# Mutations in a minibinder against a YfcL family protein

The target was a YfcL family protein. Its binding site was a helical surface that mixed acidic side chains with aromatic, aliphatic and glycine residues.

Target sequence: MGSSMDFDQLVEQLETVFDEAVVSGTDDELFASGYLRGHFDLVVAQLEMAGETQPENIMPALREAVHKTRHELSPADQAHINNVIDKLALKATNGNAA

Starting binder, a helical design of 85 residues: SEASIVKRLRNYLEMFVEALTELAAVSPYGADWLKVVAFIKSVLAKDYSADELQAFLNEAQALREEAYGLEQEYNAREAKRLGLN

Predicted complex (target, then binder):
């Protein structure tokens, strides 16, 4: 790859965010991480099935998926999930900004 | 790959079961939510293609949205009946 990560490379990098949350998270952070991981897996699978595997598609699709299901979440859970989303967005930006 | 997609869809469905089971415990429509859970568990019990899993997931999400809509309408009627608005 030239100066940016491809789809598969970005997926792999984003997965480290979830892996770290499992090791060091509080119970509330583990729930938020697991919920967001499920939506992340769905987003990745759906993009692959549609042939829309541009790396820039991941974060917008993830934000939309979480937005559509936000009614399942308490305000506290939403805050924790937003924190994980911010970490994912930072990882995606650093990988592509290089 | 097909296998990687199937694994990701199954992982999402497992999370979905867990989240809806917790919702069912506190919802006045808990029995309806548990029917959605049972449907998803039946899907997880068998081997399906990625396309089949996506179709079942779409059905489960539609059922979830229907149950949620009924719950919101009920809560609005109860608030009006009790004068809470």
């Amino acid at each position: 790859m030239g100066s940016s990560m491809d789809f598969d490379q970005l997926v792999e990098q984003l997965e480290t965010v979830f892996d770290e949350a499992v090791v060091s998270g509080t119970d509330d952070e583990l729930f938020a991480s697991g919920y967001l991981r499920g939506h992340f897996d769905l987003v990745v699978a759906q993009l692959e099935m549609a042939g829309e595997t541009q790396p820039e598609n991941i974060m917008p699709a993830l934000r939309e998926a979480v937005h559509k299901t936000r009614h399942e979440l308490s305000p506290a859970d939403q805050a924790h999930i937003n924190n994980v989303i911010d970490k994912l967005a930072l990882k995606a930006t650093n990988g592509n900004a290089a | 790959s097909e296998a990687s997609i199937v694994k990701r869809l199954r992982n999402y469905l497992e999370m979905f079961v867990e989240a809806l089971t917790e919702l069912a415990a506190v919802s006045p429509y808990g029995a309806d939510w548990l029917k959605v859970v049972a449907f998803i568990k039946s899907v997880l019990a068998k081997d399906y293609s990625a396309d089949e899993l996506q179709a079942f997931l779409n059905e489960a999400q539609a059922l979830r949205e229907e149950a949620y809509g009924l719950e919101q309408e009920y809560n609005a009627r109860e608030a009006k009946r009790l004068g809470l608005n």

All structures, and the direction of every change in binding, were computed predictions that no measurement confirmed. Each trial made one mutation in the running best and was compared with it.

## Trial 1: L57W

Binder L57, in helix 3, only grazed target L42. Tryptophan here was predicted to impair binding and was dropped. W57 rested against L42, but binder Q54 lost its hydrogen bond to target Q46, suggesting that the bulky ring disturbed its neighbours.

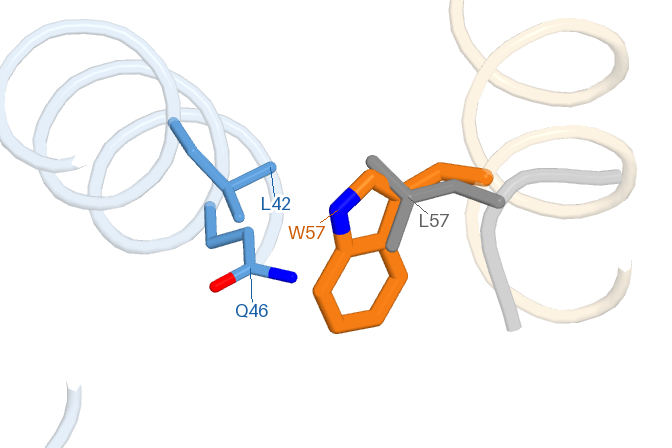
L57W beside target L42 and Q46, with the old side chain gray, the new one orange and target residues blue. Throughout, dashed lines are the polar contacts of just the one model drawn; the text goes by what most predictions agree on, which may be fewer bonds.

## Trial 2: E22M

Methionine replaced binder E22, a helix 1 residue in marginal contact with target F31. Predicted binding was essentially unchanged, so glutamate stayed. M22 lay against the F31 ring, but that nonpolar contact alone apparently added little.

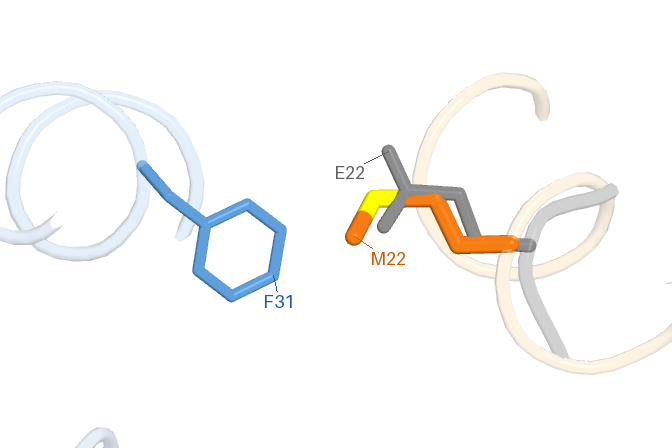
E22M with target F31.

## Trial 3: N11K

Binder N11, which brushed target D41 from helix 1, became lysine. The mutation impaired predicted binding and was not kept. K11 leaned on D41 without forming a salt bridge, and the contacts did not explain the loss.

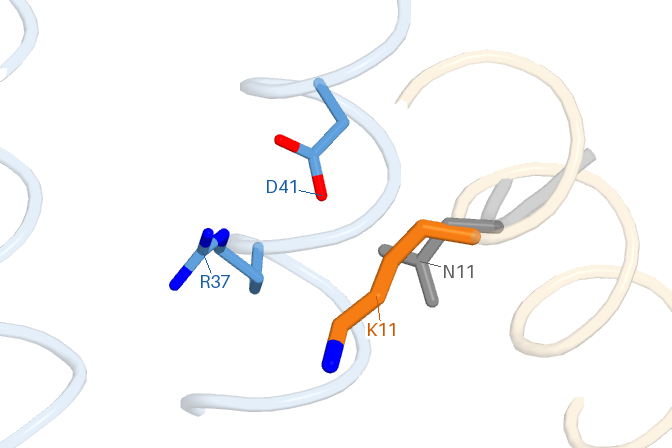
N11K near target R37 and D41.

## Trial 4: R8M

Binder R8, in helix 1, formed salt bridges with target E15 and D41 and lay against D41 and V44, close to the like charge of R37. Methionine was predicted to impair binding severely, and arginine was retained. The variant could not be placed on the target with confidence. Losing the charge that paired with the acidic residues was a plausible cause.

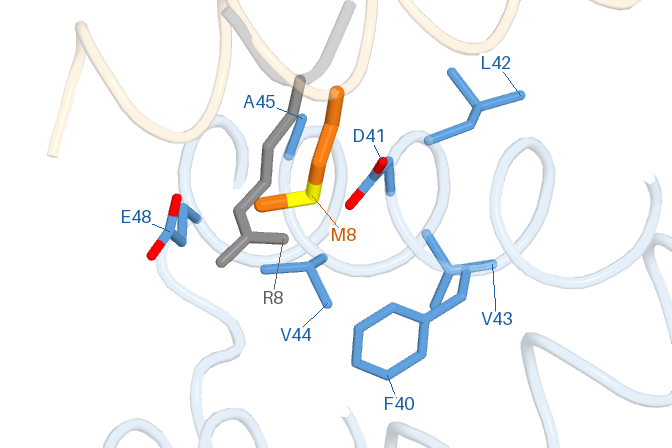
R8M laid onto the earlier design's pose, with target F40 through A45 and E48.

## Trial 5: E22R

Binder E22, still scarcely reaching target F31, was changed to arginine. This was predicted to improve binding and became the running best. R22 lay along F31 and formed a salt bridge with target D77. Since methionine had also reached F31 without benefit, the charge reversal probably made the difference.

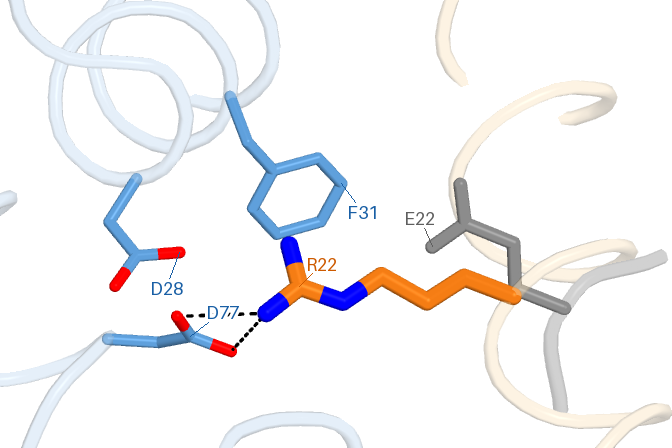
E22R among target D28, F31 and D77.

## Trial 6: L57I

Binder L57, by now seated against target L42, was exchanged for isoleucine. Predicted binding improved, and the mutation was carried forward. I57 kept the L42 contact, while binder Q54 gained packing against target Q46. Isoleucine branches closer to the backbone than leucine and may have fitted a space too tight for tryptophan.

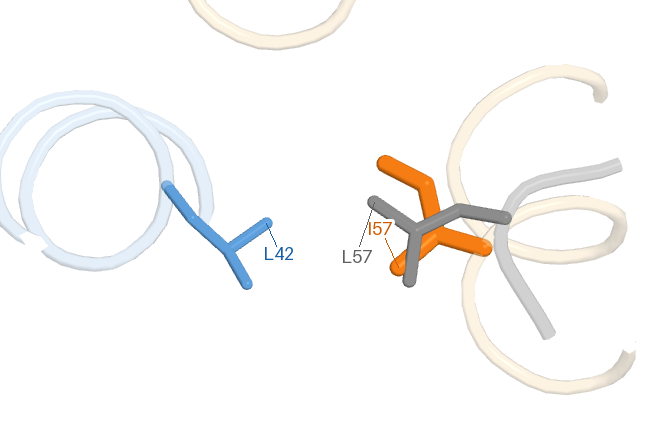
L57I beside target L42.

## Trial 7: Y12E

From helix 1, binder Y12 covered target G38, H39 and L42. Glutamate in its place was predicted to impair binding and was set aside. E12 kept G38 and L42 but lost H39; binder M15 and F16 shifted their contacts, and binder A50 left target M49. A charged group was probably a poor substitute for a broad ring over this largely nonpolar patch.

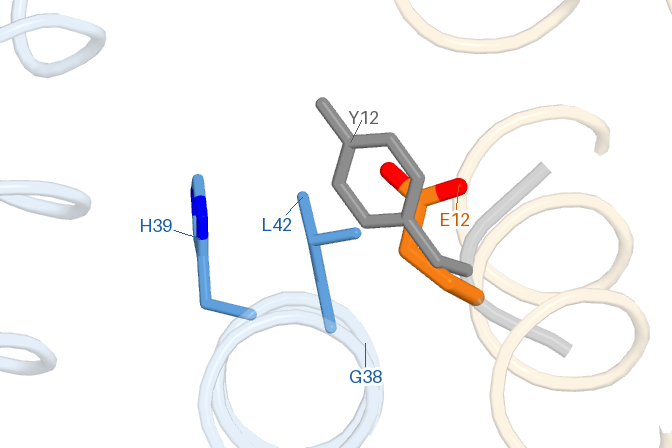
Y12E with target G38, H39 and L42.

## Trial 8: E18V

Valine replaced binder E18, which skimmed target F31 from helix 1. Predicted binding stayed about level, leaving the running best in place. V18 met F31 more fully, and binder M15 traded target Y35 and H39 for G34, with no evident net benefit.

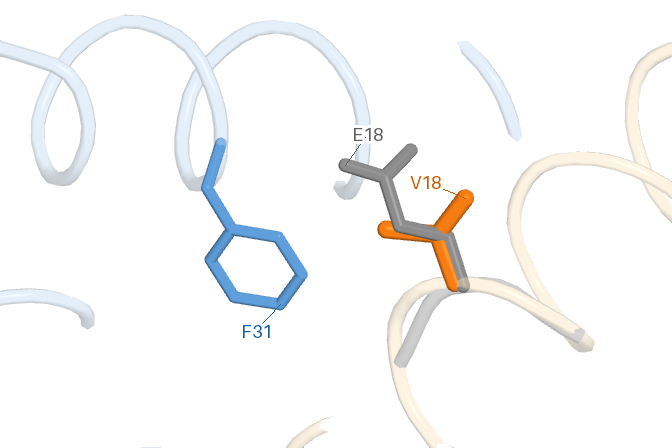
E18V beside target F31.

## Trial 9: R64D

Binder R64, in helix 3, made a salt bridge with target E72. Reversing its charge with aspartate was predicted to improve binding, giving a new running best. D64 hydrogen-bonded to target H71, and binder L20 came against E72. These gains seemingly outweighed both the lost bridge and the like charges now close together.

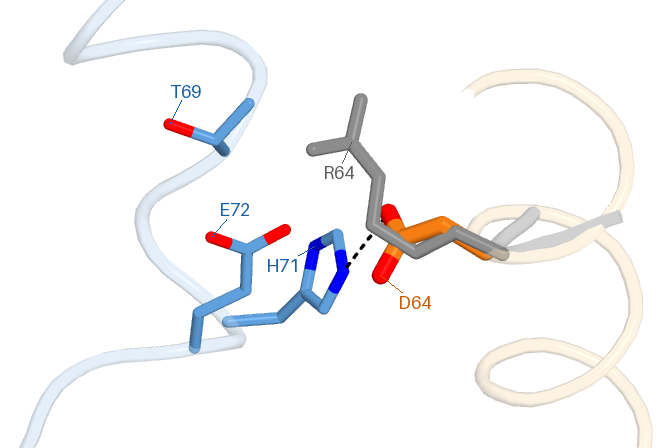
R64D near target T69, H71 and E72.

## Trial 10: E18I

Binder E18, now resting on target F31, became isoleucine. The mutation made no appreciable difference to predicted binding and was not adopted. I18 touched the same ring, again suggesting little value in a more hydrophobic side chain here.

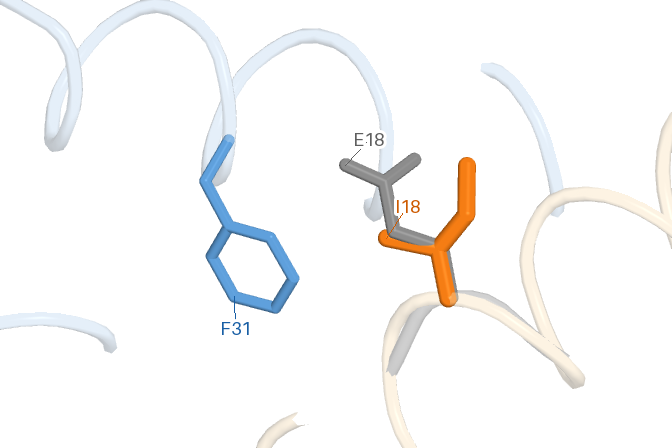
E18I with target F31.

## Trial 11: R8H

Histidine replaced binder R8, which bridged to target E15 and D41 and lay across D41, V44 and A45. Binding was predicted to be greatly impaired, so R8 stayed. H8 still touched D41 and V44 but made no salt bridge. Binder N11 also lost a hydrogen bond to target D41, and binder E18 left target F31. Shorter and mostly neutral, histidine probably could not supply arginine's reach and charge.

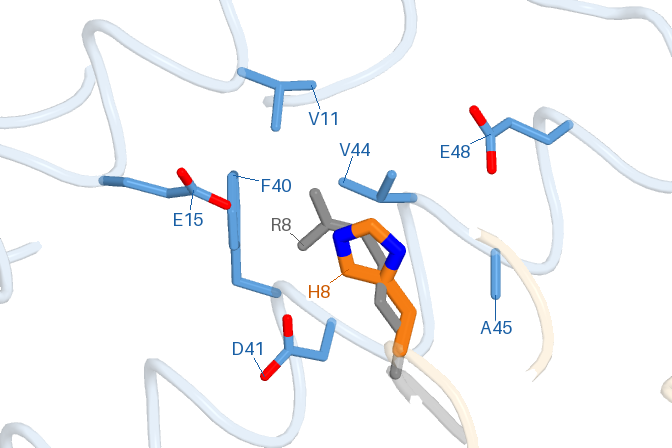
R8H amid target residues including E15, D41, V44 and A45.

## Trial 12: F16Q

Binder F16, in helix 1, had only glancing contact with target E72. Glutamine was predicted to improve binding and joined the running best. Q16 hydrogen-bonded to E72, whose carboxylate likely found an amide a better partner than a phenyl ring. Binder M15 also moved from target Y35 and H39 to G34.

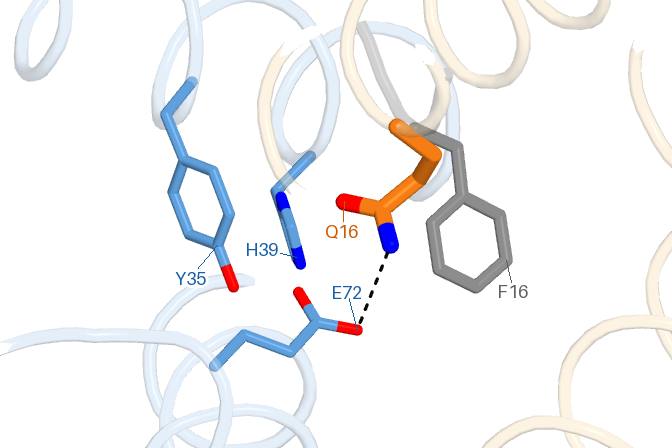
F16Q with target Y35, H39 and E72.

## Trial 13: D64K

Binder D64, hydrogen-bonded to target H71 and close to the negative E72, was changed to lysine. This impaired predicted binding, and aspartate remained. K64 lay against E72 and formed a salt bridge with it, but lacked the H71 bond. As with arginine, charge pairing appeared to be worth less than that bond.

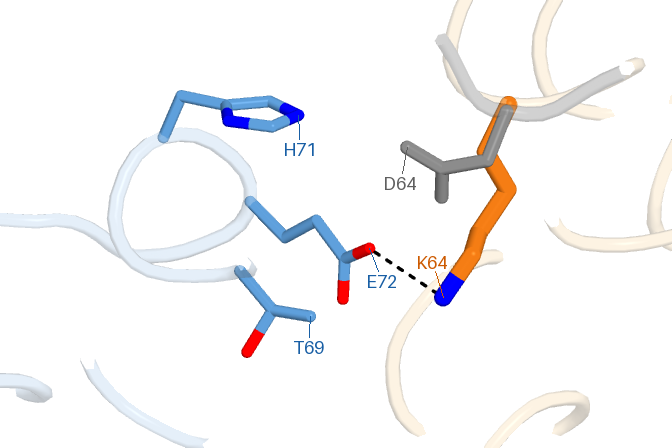
D64K near target T69, H71 and E72.

## Trial 14: E18D

Binder E18, once more at the fringe of target F31, was shortened to aspartate. With predicted binding much the same, the running best stood. D18 hardly reached F31 either, while binder M15 returned from target G34 to Y35 and H39.

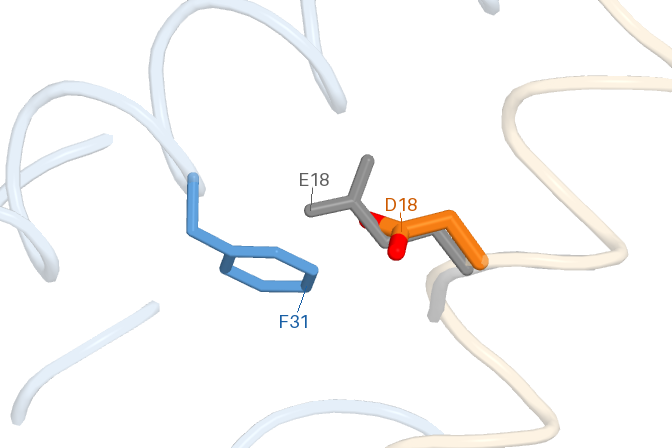
E18D beside target F31.

## Trial 15: D64E

Glutamate replaced binder D64, lengthening the side chain that hydrogen-bonded to target H71. It was predicted to impair binding and was discarded. E64 lost the bond yet stayed near the like charge of target E72. Aspartate's advantage therefore seemed to depend on its geometry, since negative charge alone did not reproduce it.

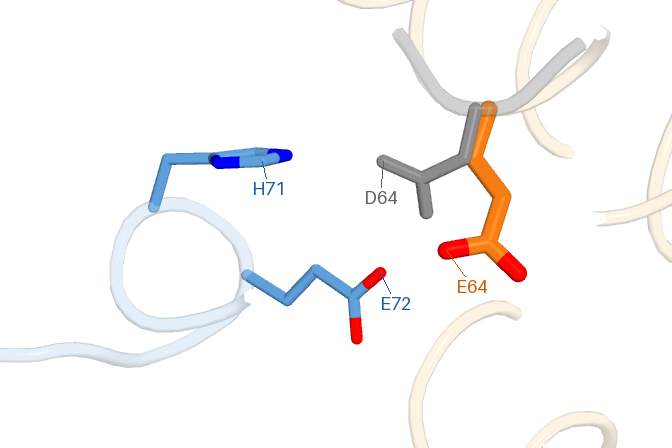
D64E with target H71 and E72.

## Trial 16: Q54M

Binder Q54, in helix 3, lay against target Q46 and hydrogen-bonded to it. Methionine left predicted binding about unchanged and was not kept. M54 spread over target L42, Q46 and M49, while binder I5 and R8 lost contact with target E48 and A45, respectively. The wider packing may have just offset these losses and the missing hydrogen bond.

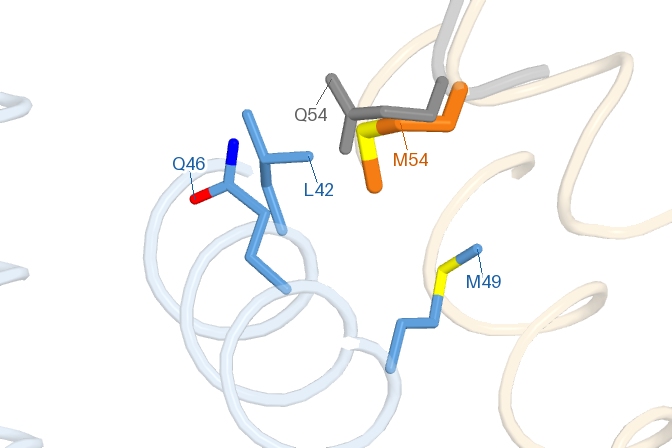
Q54M among target L42, Q46 and M49.

## Trial 17: N11K

Lysine was tried again at binder N11, which now hydrogen-bonded to target D41. This time predicted binding held about steady, and asparagine stayed. K11 rested on D41 without that bond, binder M15 exchanged target G34 for Y35 and H39, and binder R22 lost a salt bridge to target D28. The contrast with trial 3 suggested that the effect depended on the surrounding design.

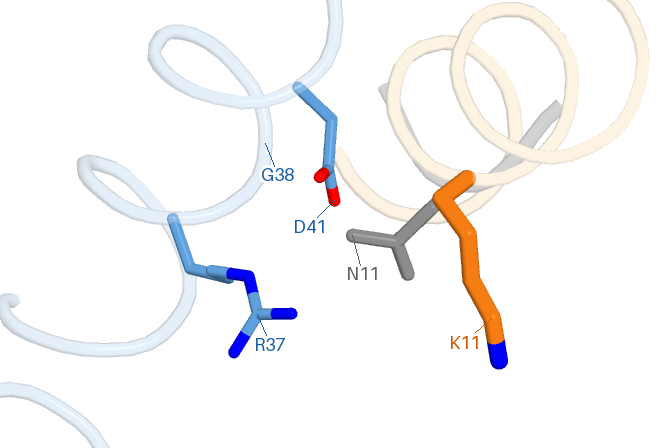
N11K near target R37, G38 and D41.

## Trial 18: N75E

Binder N75, in helix 3, had no persistent contact with the target. Glutamate was predicted to be roughly neutral for binding and was not carried forward. E75 found no steady partner either, probably lying too far from the interface to matter.

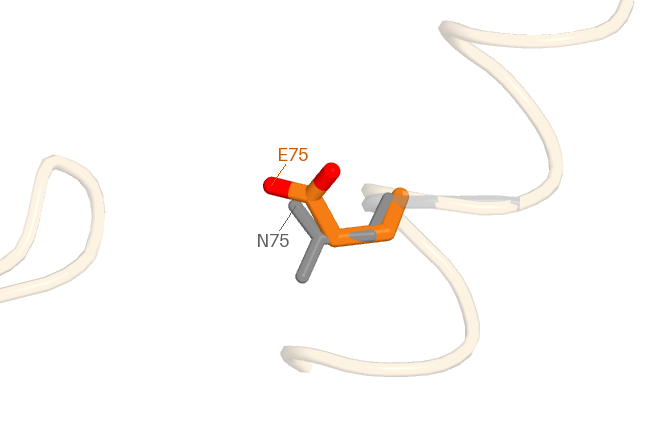
N75E, with no target residue close enough to be drawn.

## Trial 19: Y12I

Isoleucine replaced binder Y12 over target G38, H39 and L42. Predicted binding was impaired, so tyrosine was retained. I12 touched the same residues, and binder M15 added target F31 and Y35, so the contacts alone did not explain the result. A flat ring may cover the surface at a glycine better than either isoleucine or glutamate.

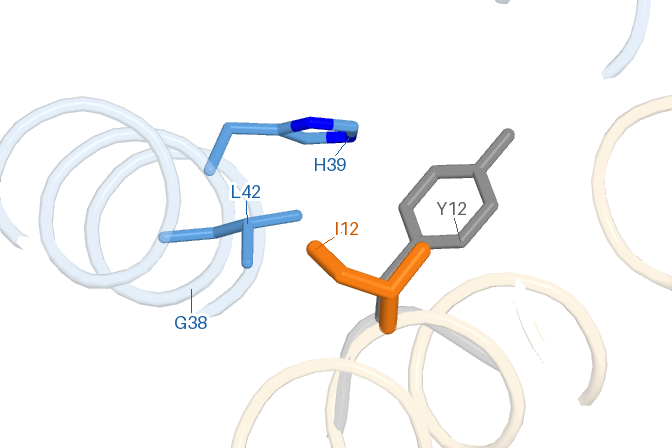
Y12I with target G38, H39 and L42, the old binder laid onto the new pose.

## The resulting design

The overall best carried F16Q/E22R/L57I/R64D. It was predicted to bind far better than the starting binder, and its interface was modelled with confidence.

Final sequence: SEASIVKRLRNYLEMQVEALTRLAAVSPYGADWLKVVAFIKSVLAKDYSADELQAFINEAQALDEEAYGLEQEYNAREAKRLGLN

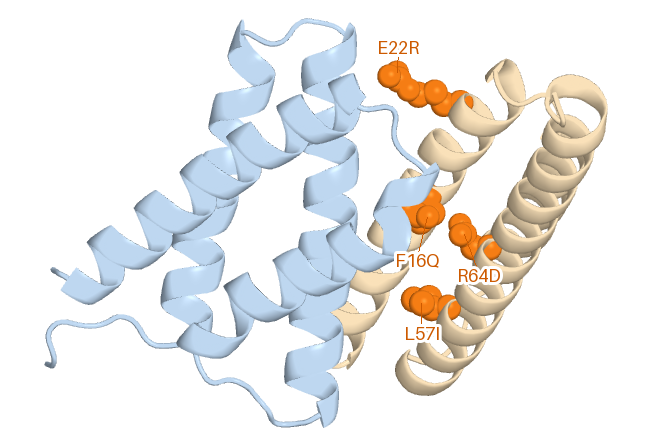
The final complex, with the target pale blue, the binder pale orange and the side chains of F16Q/E22R/L57I/R64D as orange spheres.

## What this target wants from a binder

On binder helix 1, the predictions favored long, positive side chains facing the target's acids: R8 for target E15 and D41, and R22 for target D28 and D77. Position 8 was the most sensitive of those tested. Between these anchors, they favored an aromatic Y12 over target G38, H39 and L42, and a hydrogen-bonding Q16 toward target E72.

On helix 3, the predictions preferred a compact, branched I57 against target L42 and a short D64 able to hydrogen-bond to target H71. The mutations tried at binder positions 18, 54 and 75 made little difference.

The predictions argued against removing binder R8 or the Y12 ring, placing tryptophan at 57, or using a longer charged residue at 64, even one that paired with target E72. Lysine at binder position 11 was neutral at best, and nonpolar contact with target F31 brought no predicted gain by itself.